# Designing an antibody Fv against a BrnT family toxin

The target is a bacterial BrnT family toxin: MFTWDITKAITNHKKHGVSFEEATTIFVDADALDGDDLRHSAHERRRRRIGRSLSGRILFVVYTIRRRGHEKETIRLISARQASRKERQAYTGLAN

The starting Fv, numbered sequentially along each chain: VH: QVQLQQPGAEVVKPGASVRLSCKASGYTFSLYQMNWVKQRPGQGLEWIGNILSLVGFINHNEKFKSKATLTADTSSSTAYMQLSSLTSDDSAVYYCARARVFHKGLAYWGQGTTLTVSS VL: DVQMTQSPASLSVSVGETVTITCRASENVGDYLAWYQQKQGKSPQLLVYAASTLAAGVPSRFSGSGSGTQYSLKINSLQSEDFGSYYCQHTLKLPWTFGSGTKLEIK

Computed backbone of the complex, before any changes:
């Protein structure tokens, strides 16, 4: 289940050319890379995901995981953009 | 050829911390996740976590999140795992391991470091 | 977490026999399943990944099969160097988890 701020989705799409609808599709990519960023503290719940969307683009998505009581976890999208060269290299395992 | 070199043994006292190392060669270190695996004597294998240094991604098995801290030094192609507040339950062999490609099994293993936590 | 139930826990067999080891996942792991051999005192060695793909250098007498939640490793015409422990592992989602192992002993 995915959620997001609608105003943020609109500004993200204008800025990066990536809809949050497309960004959700990288979560079906079994080869996606996930992790906390070494640059922030262990208390921060923000996660990074590099994955291929259903339209074929490699995206970099920032998200959080929200859990309300005993209900299923919800993925909240924060930002989405196309992956950088380094991020694509990490995803493909190629040094180009 | 891919090689992962680990010290053979470490002996430490309860309550201390230890930093285990895994020196990699034969590939571009920063492009591949380095994994850590625990094996207690006569018991199975437990995945601890991994680190992908090119993009700074770290993942932990939640069981080990407060016990293990993963770091890497790309200039020396070395991965590190620090284990804190050691108890006898931490006595085990610790392996570093790498997949050939993401999600395709751990093809390359170090020889393991035997950690003994002894008073 | 995905739990991996491996059977049998141990097996006593003779050279030349055919052995099947099974692994059941607590949920569908989508063929993201690996098999490892570990000889006493050594690190694990990858035998099979993606449920059925043999790793480089692994003899063809090893084969993996299965899908969904049920997977098997088969060893045809067992050789003396095949004795040791065998572990399955799923690699679909974190944390990656291993089966409890199967010890294969010479009869």
């Amino acid at each position: 289940m995915f959620t997001w701020d609608i105003t943020k989705a609109i500004t993200n799409h204008k800025k990066h050319g990536v809809s949050f609808e497309e960004a959700t599709t990288i979560f079906v990519d079994a080869d996606a890379l996930d992790g906390d960023d070494l640059r922030h503290s262990a208390h921060e719940r923000r996660r990074r995901r590099i994955g291929r969307s259903l339209s074929g683009r490699i995206l970099f998505v920032v998200y959080t995981i929200r859990r309300r009581g005993h209900e299923k976890e919800t993925i909240r999208l924060i930002s989405a953009r196309q992956a950088s060269r380094k991020e694509r290299q990490a995803y493909t395992g190629l040094a180009n | 050829q891919v090689q992962l070199q680990q010290p053979g043994a470490e002996v430490v006292k309860p309550g201390a911390s230890v930093r285990l190392s895994c020196k990699a060669s034969g590939y571009t270190f920063s492009l591949y996740q380095m994994n850590w695996v625990k094996q207690r004597p006569g018991q199975g294998l437990e995945w601890i976590g991994n680190i992908l240094s090119l993009v700074g991604f770290i993942n932990h098995n939640e069981k080990f999140k407060s016990k293990a801290t993963l770091t890497a030094d790309t200039s020396s192609s070395t991965a590190y795992m620090q284990l804190s507040s050691l108890t006898s339950d931490d006595s085990a062999v610790y392996y570093c391991a790498r997949a050939r490609v993401f999600h395709k099994g751990l093809a390359y293993w170090g020889q393991g470091t035997t950690l003994t936590v002894s008073s | 977490d995905v739990q991996m139930t491996q059977s049998p826990a141990s097996l006593s067999v003779s050279v030349g026999e055919t052995v099947t080891i099974t692994c059941r996942a607590s949920e569908n792991v989508g063929d993201y399943l690996a098999w490892y051999q570990q000889k006493q005192g050594k690190s694990p060695q990858l035998l099979v990944y993606a449920a059925s793909t043999l790793a480089a250098g692994v003899p063809s007498r090893f084969s993996g099969s299965g899908s969904g939640t049920q997977y098997s490793l088969k060893i045809n015409s067992l050789q003396s160097e095949d004795f040791g422990s065998y572990y399955c592992q799923h690699t679909l989602k974190l944390p990656w988890t291993f089966g409890s192992g199967t010890k294969l002993e010479i009869k």

Every structure and binding outcome here is a computed prediction, and nothing has been measured.

## The VH loops

Does the VH V101K mutant lose predicted affinity for the target?

Result: Yes, a great deal. Val101, in CDR-H3, has no stable target contact, yet lysine there leaves the complex without a reliable pose. The contacts do not explain why, and the starting design remains the template.

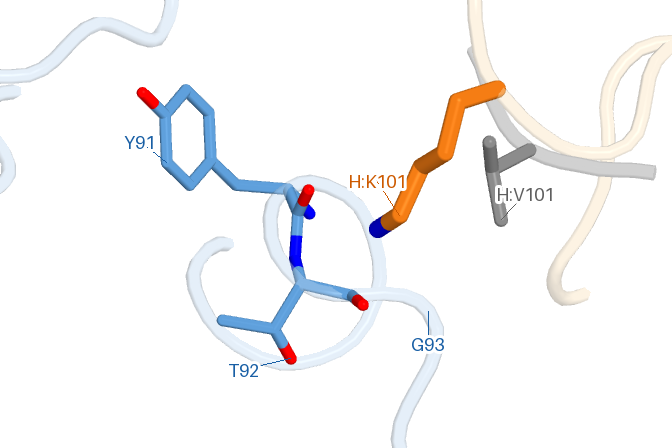
VH V101K laid onto the starting pose near target Tyr91, Thr92 and Gly93, with the old side chain gray, the new one orange and the target blue. Here and below, any dashes link polar atoms that lie close in one sampled model; the text goes by what most predictions agree on, which may be fewer bonds.

Do VH G56L and I58D leave predicted affinity intact?

Result: No, it drops sharply. In the template, these CDR-H2 residues form backbone hydrogen bonds, Gly56 with target Leu38 and Ile58 with target Asp36, and Ile58 also rests against Leu38. The mutant cannot be placed with confidence. Leucine may crowd the loop, or aspartate may be repelled by Asp36.

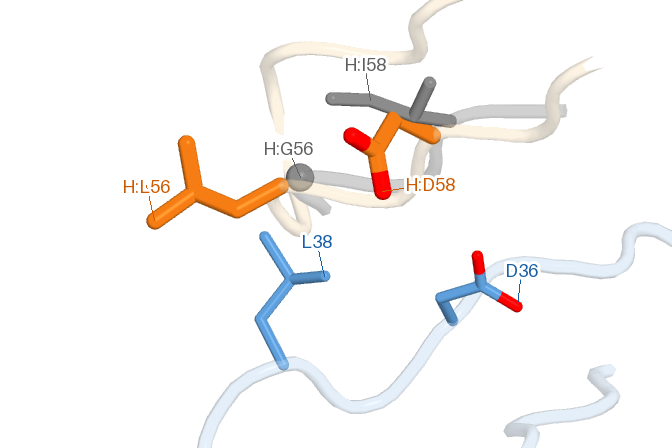
VH G56L and I58D beside target Asp36 and Leu38.

Is predicted binding lower or higher after VH Y32F and L52I?

Result: Much lower. Tyr32 in CDR-H1 only grazes target Gly93, while Leu52 in CDR-H2 lies against target Leu33. Removing a hydroxyl and moving a branch seem modest changes, but no dependable pose emerges, and neither swap can be singled out.

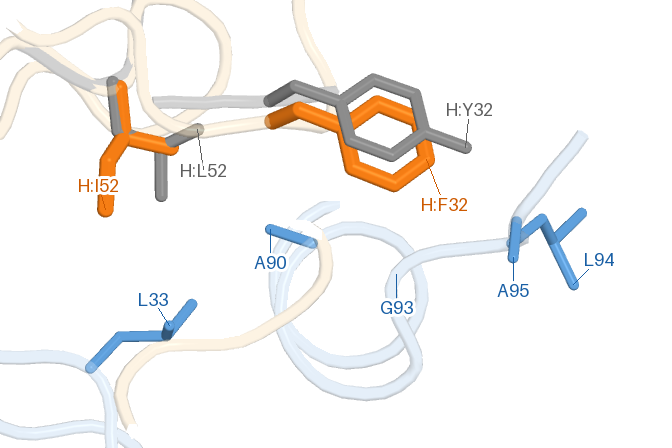
VH Y32F and L52I near target Leu33, Ala90 and Gly93.

Does the VH L31F mutant lose predicted affinity?

Result: Yes, heavily. Leu31 in CDR-H1 sits against target Gln89 and Ala95, where a helix gives way to the C-terminal tail. The mutant's pose is uncertain, perhaps because a rigid ring is too bulky here.

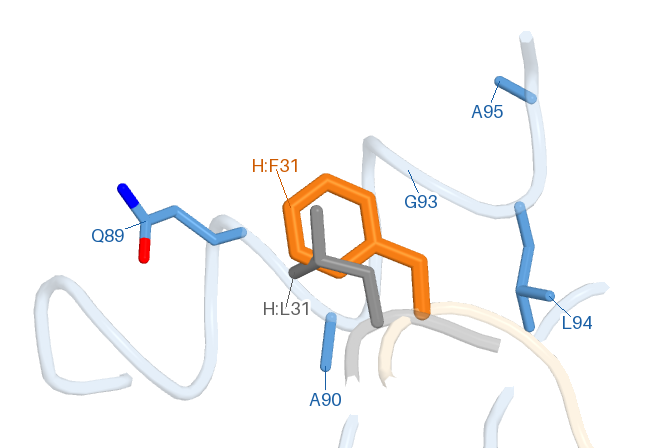
VH L31F beside target Gln89, Ala90 and Ala95.

## CDR-H3 and CDR-H2

Do VH F102R and L106F leave predicted affinity intact?

Result: It actually increases greatly, and this mutant becomes the template. Phe102 lay against target Asp31, Ala32 and Leu33, whereas Arg102 holds no consistent contact, and neither residue at 106 does. Elsewhere, the VH Gly56 backbone gains a hydrogen bond to target Arg48, and VH Ile58 leaves target Leu38. These contacts hardly explain the gain, though arginine may suit the acidic surroundings, or Phe106 may support CDR-H3.

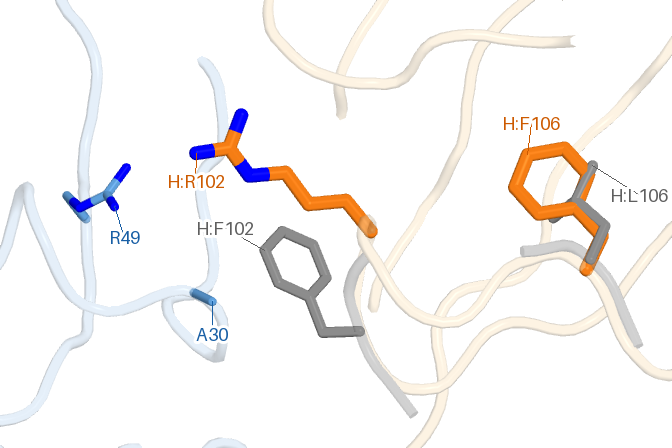
VH F102R and L106F, with the old binder laid onto the new pose, near target Ala30 and Arg49.

Is predicted binding lower or higher after VH F57Y?

Result: Lower. Phe57 in CDR-H2 nestles among target Leu33, Asp34, Gly35, Arg48, Ile50 and Phe60, all on strands. Tyrosine keeps these contacts except Phe60, and VH His103 gains a hydrogen bond to target Asp31. The added hydroxyl probably fits poorly in this largely nonpolar pocket.

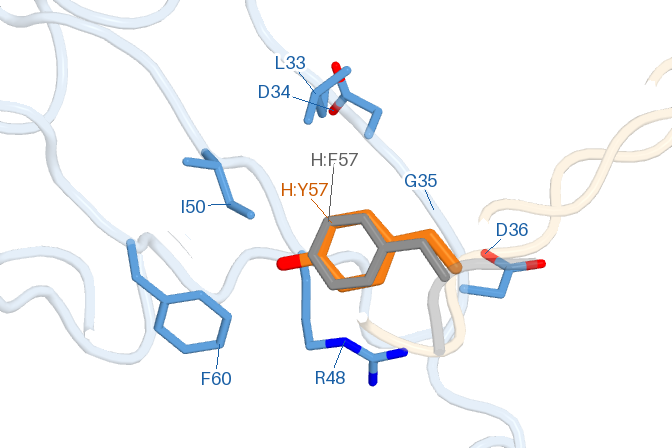
VH F57Y among target Leu33, Gly35, Arg48, Ile50 and Phe60.

Does the VH G105A mutant lose predicted affinity?

Result: No, it gains affinity and becomes the template. Neither residue has a lasting target contact, but the rest of CDR-H3 engages target Asp31: Arg102 packs against it and forms a salt bridge, and the His103 backbone hydrogen-bonds to it. VH Leu54 loses contact with target Gln89. Alanine, being less flexible than glycine, may steady the loop in a useful shape.

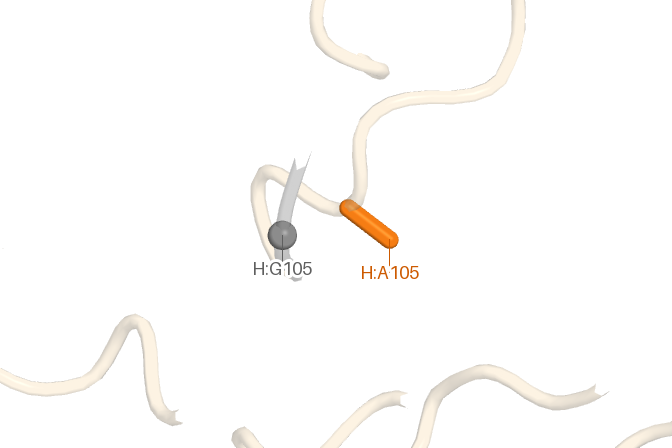
VH G105A, with no target residue close enough to be drawn.

Do VH L54R and V101K leave predicted affinity intact?

Result: It increases, and both swaps enter the template. Arg54 keeps leucine's packing against target Lys86 and Ala90 and adds a hydrogen bond to Gln89. Val101 by now touches target Thr92, while the longer Lys101 spans Tyr91, Thr92 and Gly93 and hydrogen-bonds to the Ala90 backbone. A positive charge plausibly suits the exposed carbonyls at a helix end.

VH Leu31 also reaches target Gly93. In exchange, VH Glu62 loses a salt bridge with target Arg45, and VH Arg102 loses its Asp31 packing and a hydrogen bond to the Tyr91 backbone. Since V101K alone fared badly in the starting design, its effect appears to depend on the reworked CDR-H3, on Arg54, or on both.

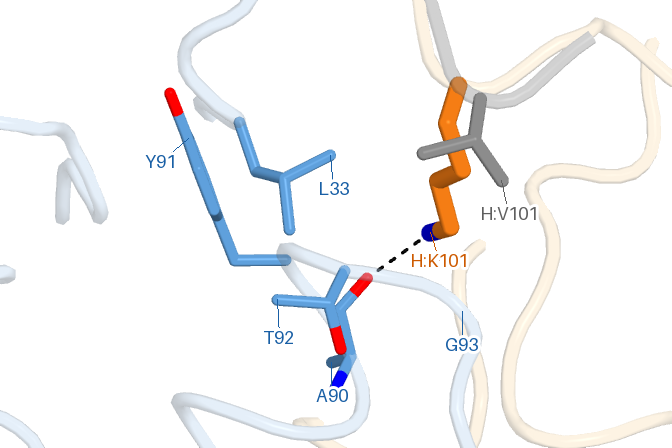
VH V101K beside target Ala90, Tyr91, Thr92 and Gly93.

## CDR-H2 along the target's strands

Is predicted binding lower or higher after VH I51L and L52R?

Result: Much lower. Position 51 makes no regular target contact with either residue. Arg52 preserves leucine's contact with target Leu33 and adds a hydrogen bond to the Ala90 backbone, so lost contacts are not the explanation. Burying a charge beside Leu33 may be costly, or Leu51 may disturb the loop's base.

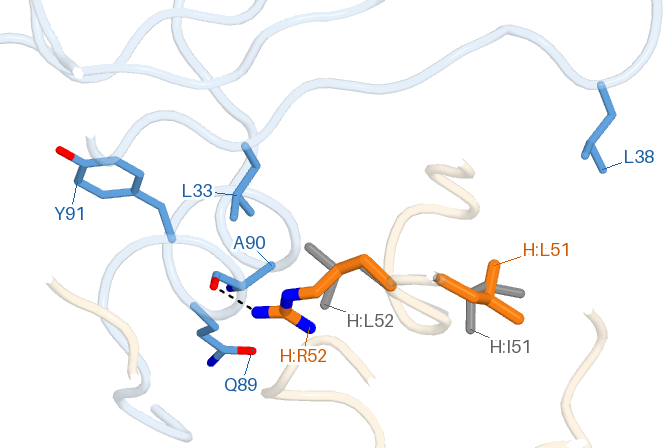
VH I51L and L52R near target Leu33, Leu38 and Ala90.

Does the VH I58R mutant lose predicted affinity?

Result: No, affinity is preserved, and the template is unchanged. Arginine gives up isoleucine's packing against target Leu38 but keeps the backbone hydrogen bond with Asp36. The main chain seems to matter more here than that packing.

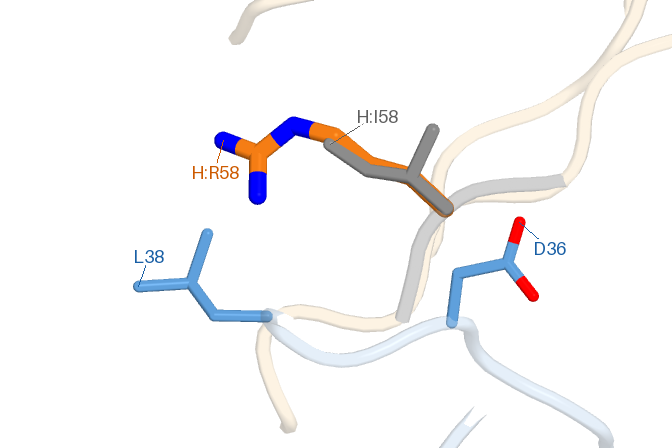
VH I58R beside target Asp36 and Leu38.

Do VH L52T and I58P leave predicted affinity intact?

Result: No, it drops. The shorter Thr52 only brushes target Leu33 and Ala90. Pro58 retains a backbone bond with Asp36 but loses Leu38, and small packing gains elsewhere do not compensate. Because I58R shed Leu38 harmlessly, weaker coverage of Leu33 or proline's rigidity is the likelier cause.

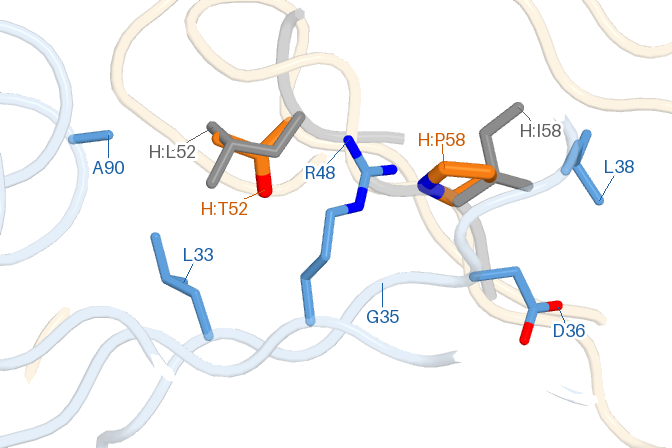
VH L52T and I58P near target Leu33, Asp36 and Leu38.

## The target's helix, loops and sheet

Is predicted binding lower or higher after VH L31I?

Result: Neither; it is essentially the same, and the template keeps leucine. Isoleucine retains target Gln89, Gly93 and Ala95 and adds Ala90 and Leu94. Either aliphatic shape seems to fit, and touching more residues brings no clear benefit.

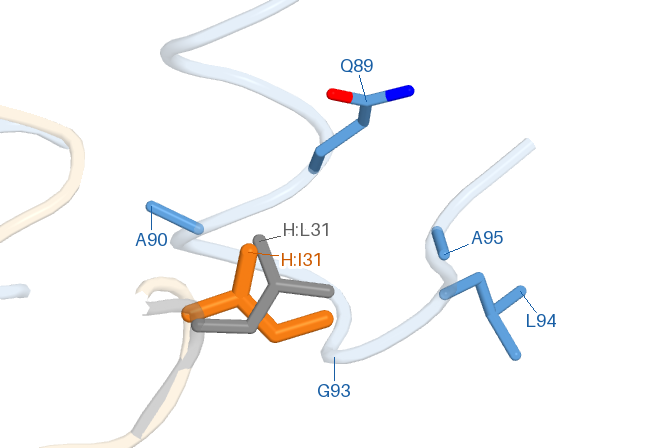
VH L31I against target Gln89, Ala90, Gly93, Leu94 and Ala95.

Does the mutant with VH L52I and K101H lose predicted affinity?

Result: No, affinity is preserved, though neither swap is adopted. Ile52 still meets target Leu33. His101 keeps the hydrogen bond to the Ala90 backbone and the packing against Thr92 and Gly93, losing Tyr91. This suggests that another hydrogen-bond donor can stand in for lysine. It also casts suspicion on VH Y32F in the earlier pairing with L52I, although that template was different.

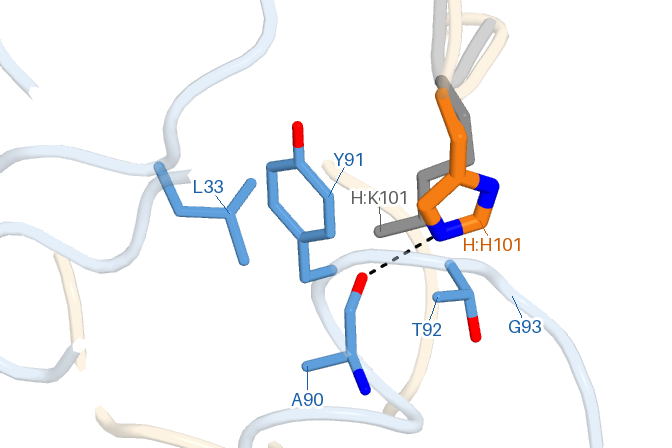
VH K101H beside target Ala90, Tyr91, Thr92 and Gly93.

Does VH G56D leave predicted affinity intact?

Result: Yes, it is intact, and the template stays. Gly56's backbone bond with target Leu38 gives way to one from the Asp56 backbone to target Arg48. VH Ile58 loses Leu38, while VH Glu62 regains its salt bridge with target Arg45. These changes may offset one another, and glycine appears dispensable.

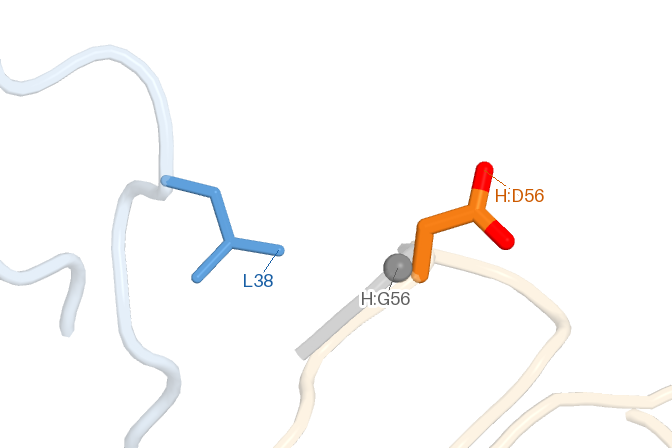
VH G56D beside target Leu38.

Is predicted binding lower or higher after VH I51F and VL Y32F?

Result: Neither; it is about the same, so the template stands. VH position 51 still has no persistent target contact. In CDR-L1, Phe32 keeps tyrosine's packing against target Ala30 and Asp31 but cannot hydrogen-bond to Asp31. That bond seems expendable, perhaps because CDR-H3 also holds this aspartate.

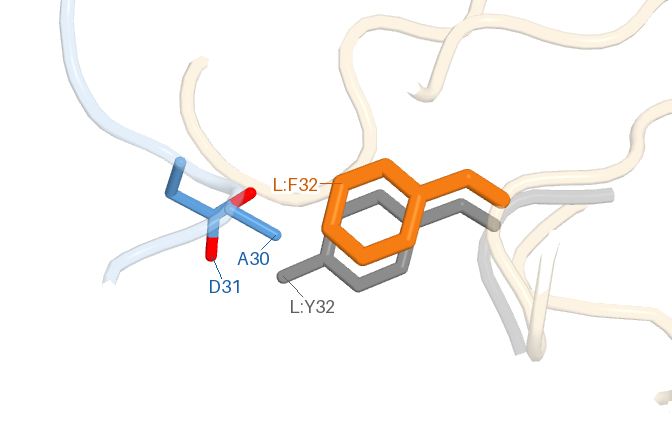
VL Y32F beside target Ala30 and Asp31.

Does the mutant with VH R54E and F57E lose predicted affinity?

Result: Yes, a great deal. Glu54 keeps target Lys86 but loses Ala90 and the hydrogen bond to Gln89. Glu57 stays near target Asp34, Gly35 and Arg48 and bonds to the Asp34 backbone, but abandons Leu33, Ile50 and Phe60. Vacating that nonpolar pocket is a likely cost, though the swaps are not tested separately.

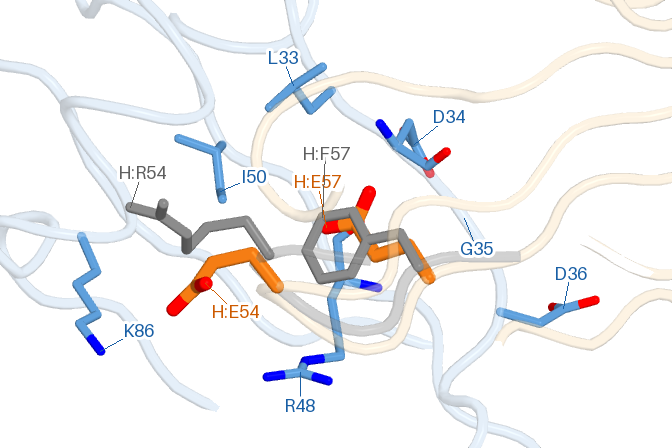
VH R54E and F57E near target Leu33, Asp34, Arg48, Ile50 and Lys86.

## What the target wants

The best design carries VH L54R, V101K, F102R, G105A and L106F, and has a confidently modelled interface and far better predicted binding than the start: VH: QVQLQQPGAEVVKPGASVRLSCKASGYTFSLYQMNWVKQRPGQGLEWIGNILSRVGFINHNEKFKSKATLTADTSSSTAYMQLSSLTSDDSAVYYCARARKRHKAFAYWGQGTTLTVSS VL: DVQMTQSPASLSVSVGETVTITCRASENVGDYLAWYQQKQGKSPQLLVYAASTLAAGVPSRFSGSGSGTQYSLKINSLQSEDFGSYYCQHTLKLPWTFGSGTKLEIK

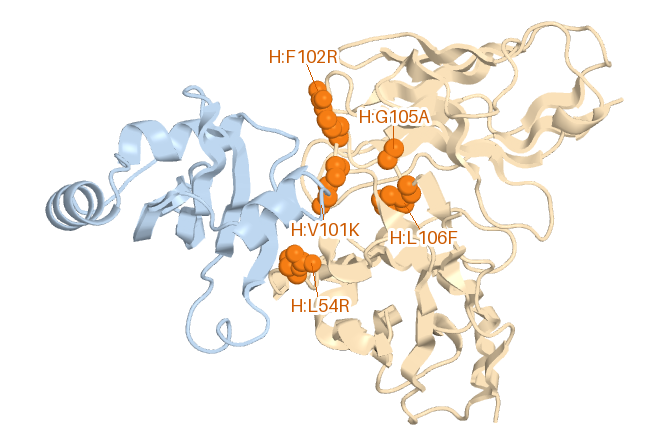
The final complex, with the target pale blue, the binder pale orange and the side chains that differ from the start as orange spheres.

On the target's sheet, the predictions favor phenylalanine at VH 57, filling the pocket of Leu33, Ile50 and Phe60, and leucine or isoleucine at VH 52. Alongside, VH Ile58 and Asn59 hydrogen-bond to the strand's backbone, with some freedom of side chain at VH 56 and 58.

Along the target's helix and tail, they favor an aliphatic residue at VH 31 and long hydrogen-bond donors: Arg54 together with lysine or histidine at VH 101, in the reworked CDR-H3. At target Asp31, they favor VH Arg102, introduced with Phe106 and apparently positioned by Ala105, with an aromatic ring at VL 32.

The predictions argue against a hydroxyl on the VH 57 ring and a bulky aromatic at VH 31. Less certainly, since these come from paired swaps, they disfavor arginine or threonine at VH 52, aspartate or proline at VH 58, glutamate at VH 54 and 57, and removing the hydroxyl of VH Tyr32, which in the best design hydrogen-bonds to the target's Gly93 backbone.